# A Helical Minibinder Against a YfiR Family Protein

An asparagine stands among phenylalanines on a helix of this YfiR family protein from Paraburkholderia, a polar side chain in an otherwise oily patch. Charged residues line the edges of the site, which a 71-residue minibinder covers with its second and third helices. Nothing here was tested at the bench: the structures and all effects on binding are computed.

Target: MRKTVQALLIAGVFVSALFWRSESHAQVDEAALKAAFIFNFTVFVTWPPGALADGHVVVCAGAGGSLTPALQKLSGRAANGMTWVVRVIAPAPGEGGANTCNVVVVSGADAAARALRSLAAARQPVLVIGTDEEAAQAAPGILLFRDGDHVRFDIDNSQLVRRNLVASSRLLSLARSIQ

Starting binder: SEFEELKSEFEEFKDSGSSNDRREQRRLERRFLRLLREAREALASSSSEEAESRLFELHYYYFRFKILVSA

In silico complex, binder last:
Amino acid sequence: MRKTVQALLIAGVFVSALFWRSESHAQVDEAALKAAFIFNFTVFVTWPPGALADGHVVVCAGAGGSLTPALQKLSGRAANGMTWVVRVIAPAPGEGGANTCNVVVVSGADAAARALRSLAAARQPVLVIGTDEEAAQAAPGILLFRDGDHVRFDIDNSQLVRRNLVASSRLLSLARSIQ
Amino acid sequence: SEFEELKSEFEEFKDSGSSNDRREQRRLERRFLRLLREAREALASSSSEEAESRLFELHYYYFRFKILVSA
Repeated sequence: MRKTVQALLIAGVFVSALFWRSESHAQVDEAALKAAFIFNFTVFVTWPPGALADGHVVVCAGAGGSLTPALQKLSGRAANGMTWVVRVIAPAPGEGGANTCNVVVVSGADAAARALRSLAAARQPVLVIGTDEEAAQAAPGILLFRDGDHVRFDIDNSQLVRRNLVASSRLLSLARSIQ
Repeated sequence: SEFEELKSEFEEFKDSGSSNDRREQRRLERRFLRLLREAREALASSSSEEAESRLFELHYYYFRFKILVSA
């Protein structure tokens, strides 16, 4: 039986189900899912020696950012010898945390977006992750975006290389395996 | 539980020669995606620490599966 034929016959019902779920999904489960993606990206990207103090990967996110509560729930989690430390950044100029961010998480509507971009520009190896299509303006190394009910991602490997970061070849392949 | 069974199957798949079997890849992917959808629905209907933790753990294993088969 062809799955494409079944998908077409179910499409009308599926669209109705999407209307039922869209508000709930956008607020709770999508944020949790994006935070889970970000956690996994940090496992498959390598920082240069000395960049992760005491094996801590410092994840910086903006105060009031839509993903920030979900990211904070991952603070203290460990994988591959790294422990997440989540730091919340206010939208104040001159945040002195540039030397302490290993990851900067930015959304296009984030009030702290300018402060986060300044922290990322401070020439340390920092993984910049955009969490929506509007965040593409921040020129992120990894961009998360919504495609229907799914979360997908693109990787700008040239940026990662310029920031002295190494993405695993399998992670790069997963991002580009659209065909 | 079905998730525990799936984790066990994934570990066996990872350690065996079947990790290059496209039929097994598709079978495991379908199970991961169904459980992920169910976990997302559960979290959306009842925002709890348990539902959020289940979604994270399930996605953690699914991502490793995708990494393994993407080469």

Each variant is built on the running best and compared with it. Edits always refer to the binder.

## K66G

Lys66, on the binder's third helix, lies against the target's Leu174. Replacing it with glycine is predicted to destabilize the complex severely. Gly66 only grazes the leucine, and the distant binder residues Arg40 and Glu52 also lose contacts. Lysine's hydrocarbon stem probably serves as a nonpolar cover, and glycine may loosen the helix as well.

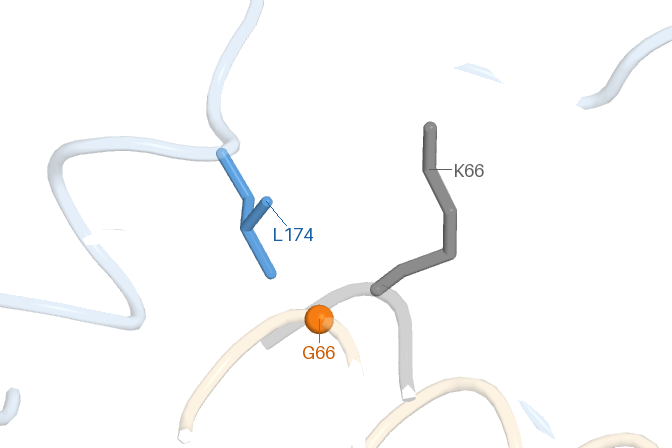
K66G beside the target's Leu174, with the old side chain gray, the new one orange and target residues blue. In every panel, a dashed line is a polar contact in that particular model; a bond that most other predictions lack is treated as absent in the text.

## R40L

From the second helix, the binder's Arg40 forms a salt bridge with the target's Asp29, rests on its Leu33 and hydrogen-bonds to its Asp149 backbone. Leucine here is predicted to destabilize the complex greatly. Only a faint touch on Asp29 remains, presumably because a short, uncharged side chain cannot replace arginine's reach and polar tip.

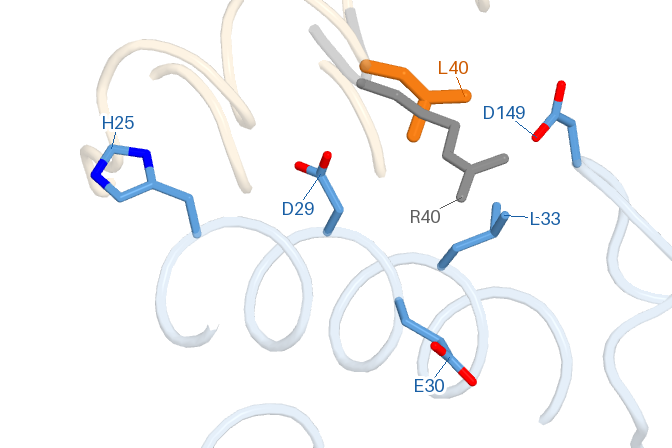
R40L with the target's Asp29, Leu33 and Asp149.

## F56N/S70T/A71Q

The binder's Phe56 nestles among the target's Ala36, Phe39, Leu74 and Arg77. At the binder's tail, Ser70 makes a backbone hydrogen bond with target Ser173, and Ala71 brushes target Arg170. The prediction is a large destabilization, with no reliable docking arrangement. Trading a ring for a small amide in mostly nonpolar surroundings is the likeliest cause, though the edits are not separated.

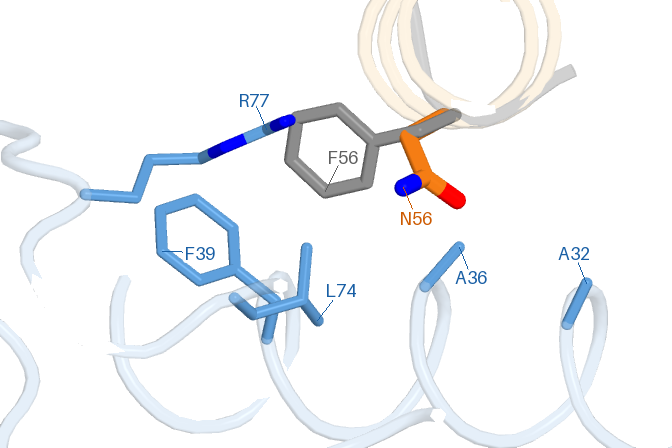
F56N with the target's Ala36, Phe39, Leu74 and Arg77.

## R40L/L43Y/L68K

Here R40L is joined by edits to the binder's Leu43, which leans on target Val28 and Asp29, and Leu68, which makes a backbone hydrogen bond with target Arg170. Together they are predicted to destabilize the complex sharply, and the binder cannot be placed with confidence. R40L was costly alone, so little can be inferred about the other edits.

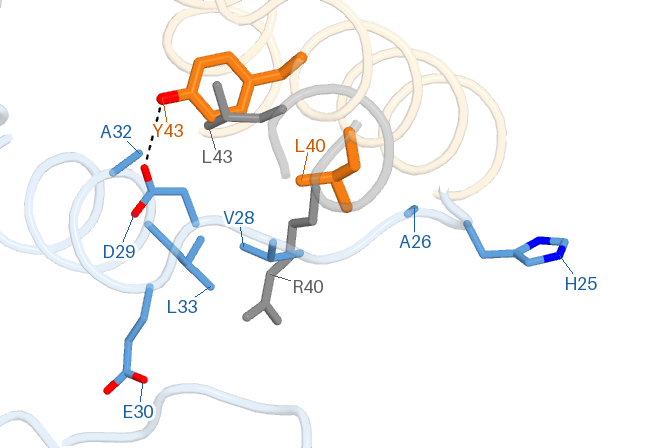
R40L and L43Y near the target's Val28, Asp29 and Leu33.

## A44R

The binder's Ala44, one turn beyond Arg40, only just reaches the target's Asp29. Arginine in its place is predicted to stabilize the complex. Arg44 lies against target His25 and adds its own salt bridge to Asp29, so length and positive charge both seem to suit this acidic edge. A44R is carried forward in the running best.

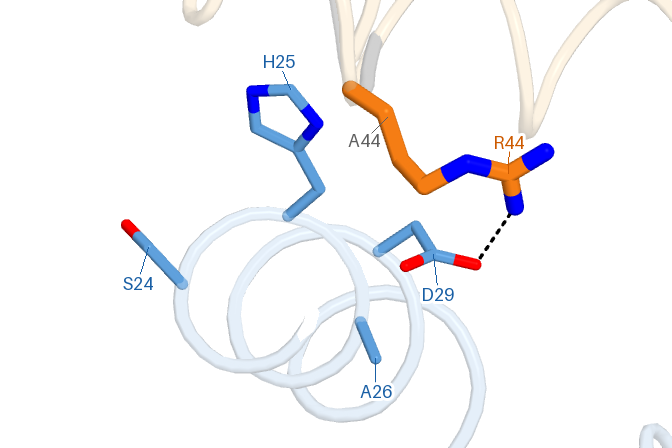
A44R with the target's His25, Ala26 and Asp29.

## E52K

Glu52, early in the binder's third helix, contacts the target's Ala32 and pairs with its Lys73. Reversing the charge is predicted to destabilize the complex. Lys52 gives up both partners and merely skims target Val28, as might be expected of one lysine avoiding another. The binder's Glu49 picks up a bridge to Lys73, apparently without making up the loss.

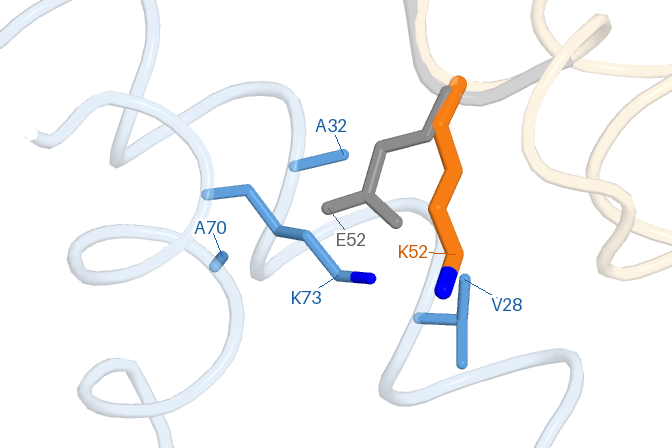
E52K with the target's Val28, Ala32 and Lys73.

## E57D

The binder's Glu57 has no lasting contact with the target. Shortening it to aspartate leaves predicted stability about the same. Yet Asp57 bridges to target Arg77, binder Ser53 hydrogen-bonds to that arginine, and binder Tyr62 and Phe63 meet target Ile178. Such peripheral contacts may be worth little in competition with water, and the edit is not kept.

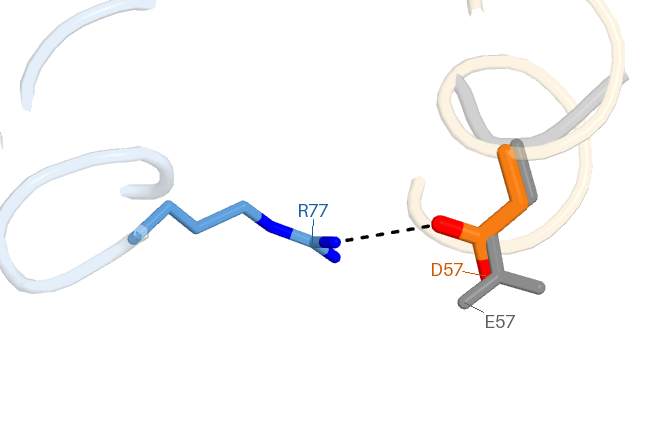
E57D beside the target's Arg77.

## Y60E/F63L/K66R

These edits run along the third helix. Tyr60 rests on target Phe39, Lys66 covers target Leu174, and Phe63 sits amid the target's Phe37, Asn40, Phe41, Phe44, Leu171 and Leu174. The combination is predicted to destabilize the complex heavily and yields no dependable binding mode. Leucine may underfill the aromatic pocket, but the other edits could share the blame.

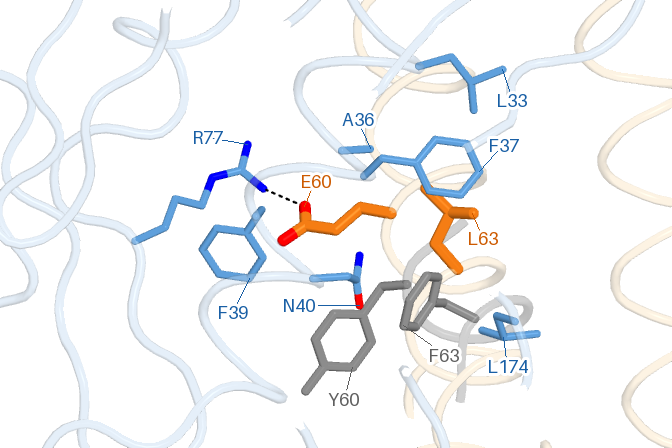
F63L and Y60E with the target's Phe37, Phe39, Asn40 and Leu174.

## R40Q/F56L/S70A

This variant changes the binder's Arg40, now bridging to both Asp29 and Asp149 of the target; Phe56, in its hollow beside target Phe39; and Ser70, which now only brushes target Arg170 and Ser173. A large destabilization is predicted. Gln40 loses the salt bridges, and Leu56 keeps its other neighbors but misses Phe39, while Ala70 settles against Arg170. The lost charge and lost ring may both contribute.

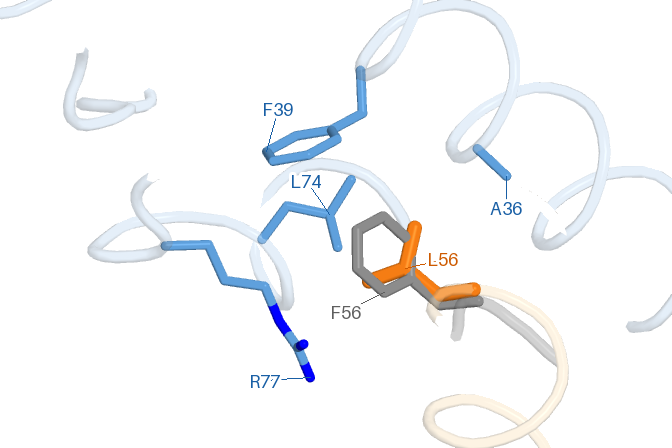
F56L with the target's Ala36, Phe39, Leu74 and Arg77.

## L55R/Y60E/S70D

The binder's Leu55 lightly touches target Asp29, Ala32 and Leu33, Tyr60 lies on target Phe39, and Ser70 is at the fringe. Making all of them charged is predicted to destabilize the complex greatly, leaving its geometry uncertain. Charges next to nonpolar surface may be costly to strip of water, but no single edit can be held responsible.

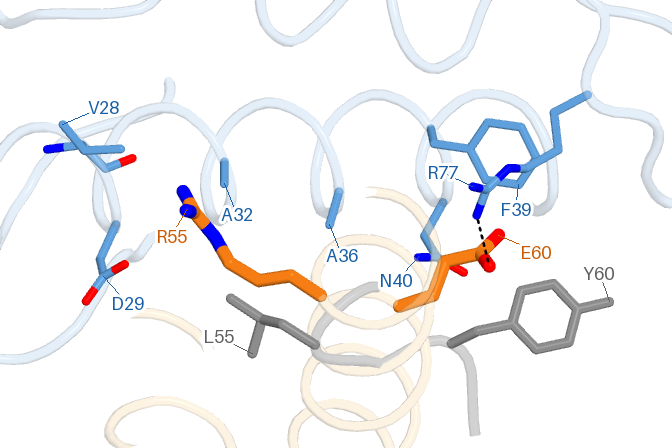
L55R and Y60E with the target's Asp29, Ala32, Phe39 and Asn40.

## A71V

Ala71, the binder's last residue, has no persistent partner in the running best. With valine, the complex is predicted to be about as stable as before. A backbone hydrogen bond to target Ser173 appears, but a mobile chain end probably gains little from it. Alanine stays.

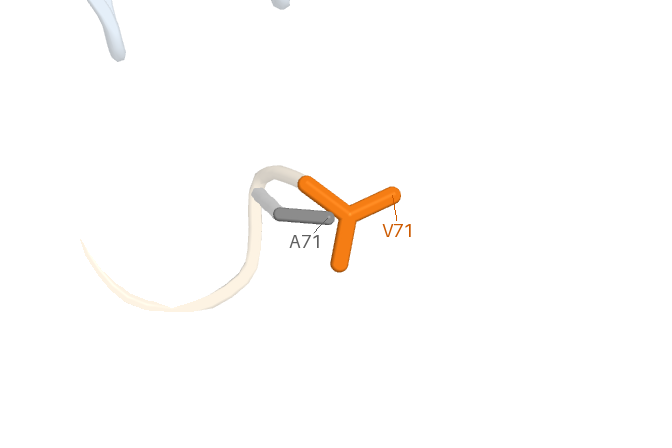
A71V, with no target residue close enough to be drawn.

## S47G/E49D/R64N

The binder's Ser47, in the loop before the third helix, grazes target Val28. Glu49 has no regular partner, and Arg64 now only skims target Val43 and Phe44. This set of edits is predicted to stabilize the complex, and it becomes the running best.

Asp49 forms a salt bridge with target Lys73, Asn64 fits against target Phe44, and Gly47 brushes target His25. Elsewhere, binder Arg44 reaches target Ala26, and the contacts of Ser53 with Arg77 and Tyr62 with Ile178, seen with E57D, return. Better charge pairing, a closer fit or a more accommodating loop could each explain the gain.

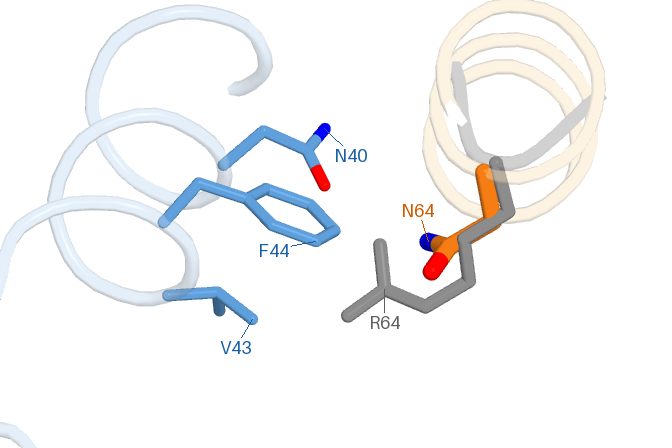
R64N with the target's Asn40, Val43 and Phe44.

## K14L/L43A/V69I

Of these binder residues, only Leu43 consistently touches the target, at Val28 and Asp29. Lys14 is on the first helix and Val69 near the end of the third. The variant is predicted to destabilize the complex substantially. Ala43 keeps Asp29 but loses Val28, while Leu14 and Ile69 stay out of contact. Lost nonpolar cover is a plausible cause, though effects on the binder's own fold cannot be excluded.

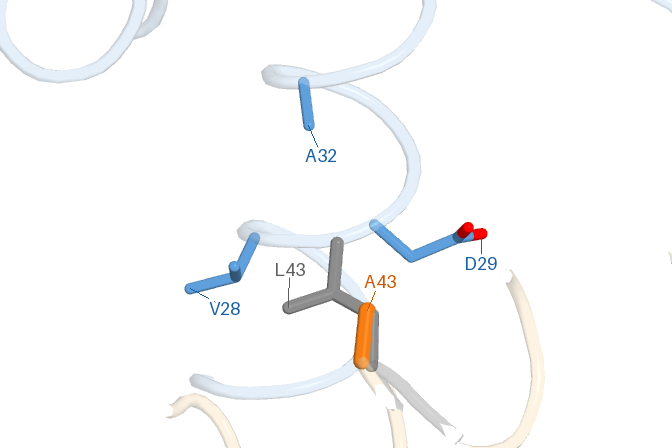
L43A with the target's Val28, Asp29 and Ala32.

## R44E

The binder's Arg44 lies along target His25 and Ala26, makes a backbone hydrogen bond with His25 and pairs with target Asp29. Glutamate is predicted to destabilize the complex. Glu44 retains the His25 contacts but sets a negative charge beside Asp29, and the binder's contacts with target Ile178 also lapse. Taken with A44R, this suggests that charge matters here beyond simply filling space.

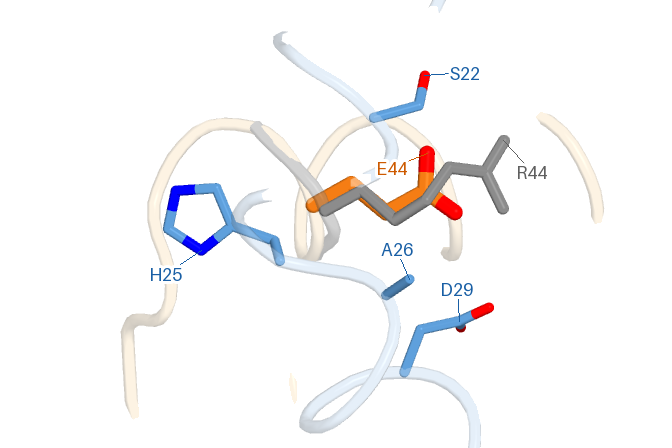
R44E with the target's His25, Ala26 and Asp29.

## I67V

The binder's Ile67 meets the target's Phe44, Arg170, Leu171 and Leu174. Trimming it to valine makes no clear difference to predicted stability. Val67 keeps Phe44 and Arg170 but loses the leucines, and neighboring binder residues leave target Ile178. The contacts do not explain this tolerance, and isoleucine is retained.

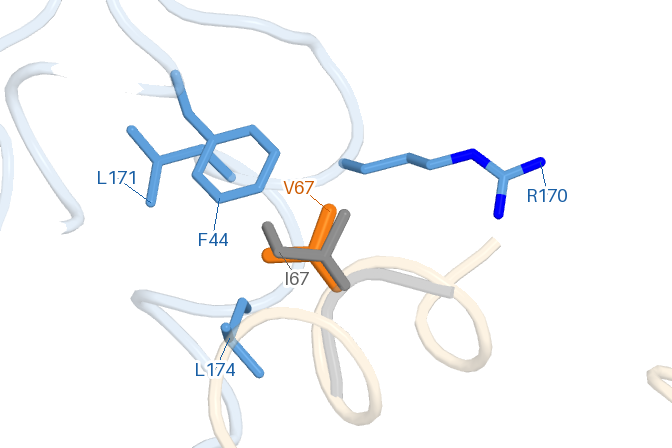
I67V with the target's Phe44, Arg170, Leu171 and Leu174.

## F56Y/H59Y/F63Q

The binder's His59 hydrogen-bonds to target Asn40, the asparagine among the rings, and contacts target Leu33, Ala36 and Phe37. Phe56 and Phe63 fill the nonpolar hollows on either side. Changing them all is predicted to destabilize the complex profoundly, and no trustworthy arrangement emerges. Gln63 would put a polar group in an oily pocket and the tyrosines may crowd their sites, but these effects cannot be told apart.

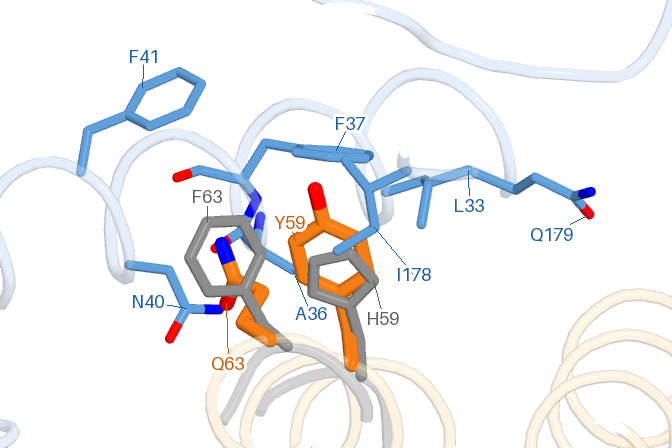
F63Q and H59Y, laid onto the earlier design's pose, with the target's Leu33, Phe37, Asn40 and Phe41.

## Y60R

The binder's Tyr60 rests on the target's Phe39. Arginine is predicted to leave the stability of the complex essentially unchanged. Arg60 still lies on the ring and adds a hydrogen bond to target Asn40, so a long side chain with a flat tip seems able to stand in for tyrosine. The edit is not adopted.

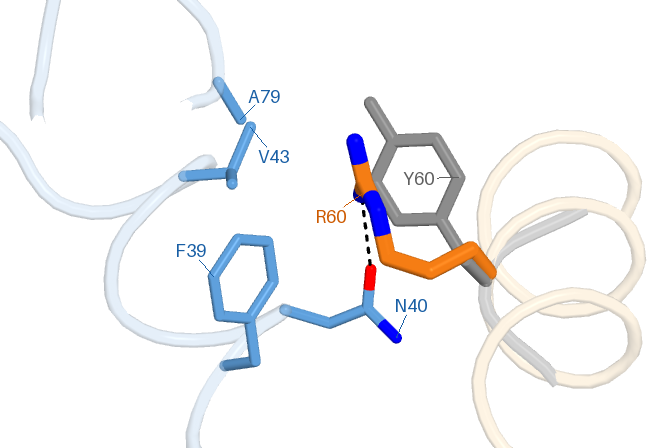
Y60R with the target's Phe39, Asn40 and Val43.

## The resulting design

The best design overall is A44R/S47G/E49D/R64N. It is predicted to form a more stable complex than the starting binder, with a confidently modelled interface.

Final binder: SEFEELKSEFEEFKDSGSSNDRREQRRLERRFLRLLREAREALRSSGSDEAESRLFELHYYYFNFKILVSA

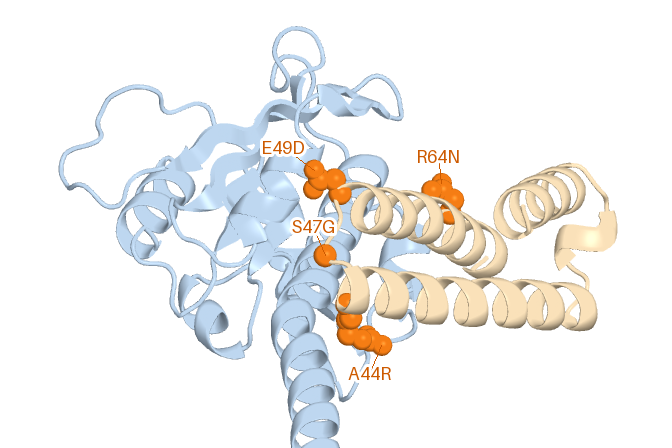
The final complex, with the target pale blue, the binder pale orange and side chains that differ from the start as orange spheres.

## What the target asks of a binder

At the center, the predictions favor keeping the binder's Phe56 and Phe63 in their nonpolar hollows, with His59 between them bonded to target Asn40. Binder Leu43 likewise covers target Val28. These residues were changed only alongside others, so their individual importance is inferred.

The evidence is more direct at the edges. The predictions favor arginine at binder positions 40 and 44, facing target Asp29, an acid at 52, facing target Lys73, and a side chain such as lysine at 66, lying over target Leu174. Gly47, Asp49 and Asn64 are favored as a group. There is latitude for aspartate at binder position 57, arginine at 60 and valine at 67 or 71.

The changes to avoid, by these predictions, are removing the charge at binder position 40, placing like charges against the target's Asp29 or Lys73, putting glycine at binder position 66 and, probably, making the central rings smaller or more polar.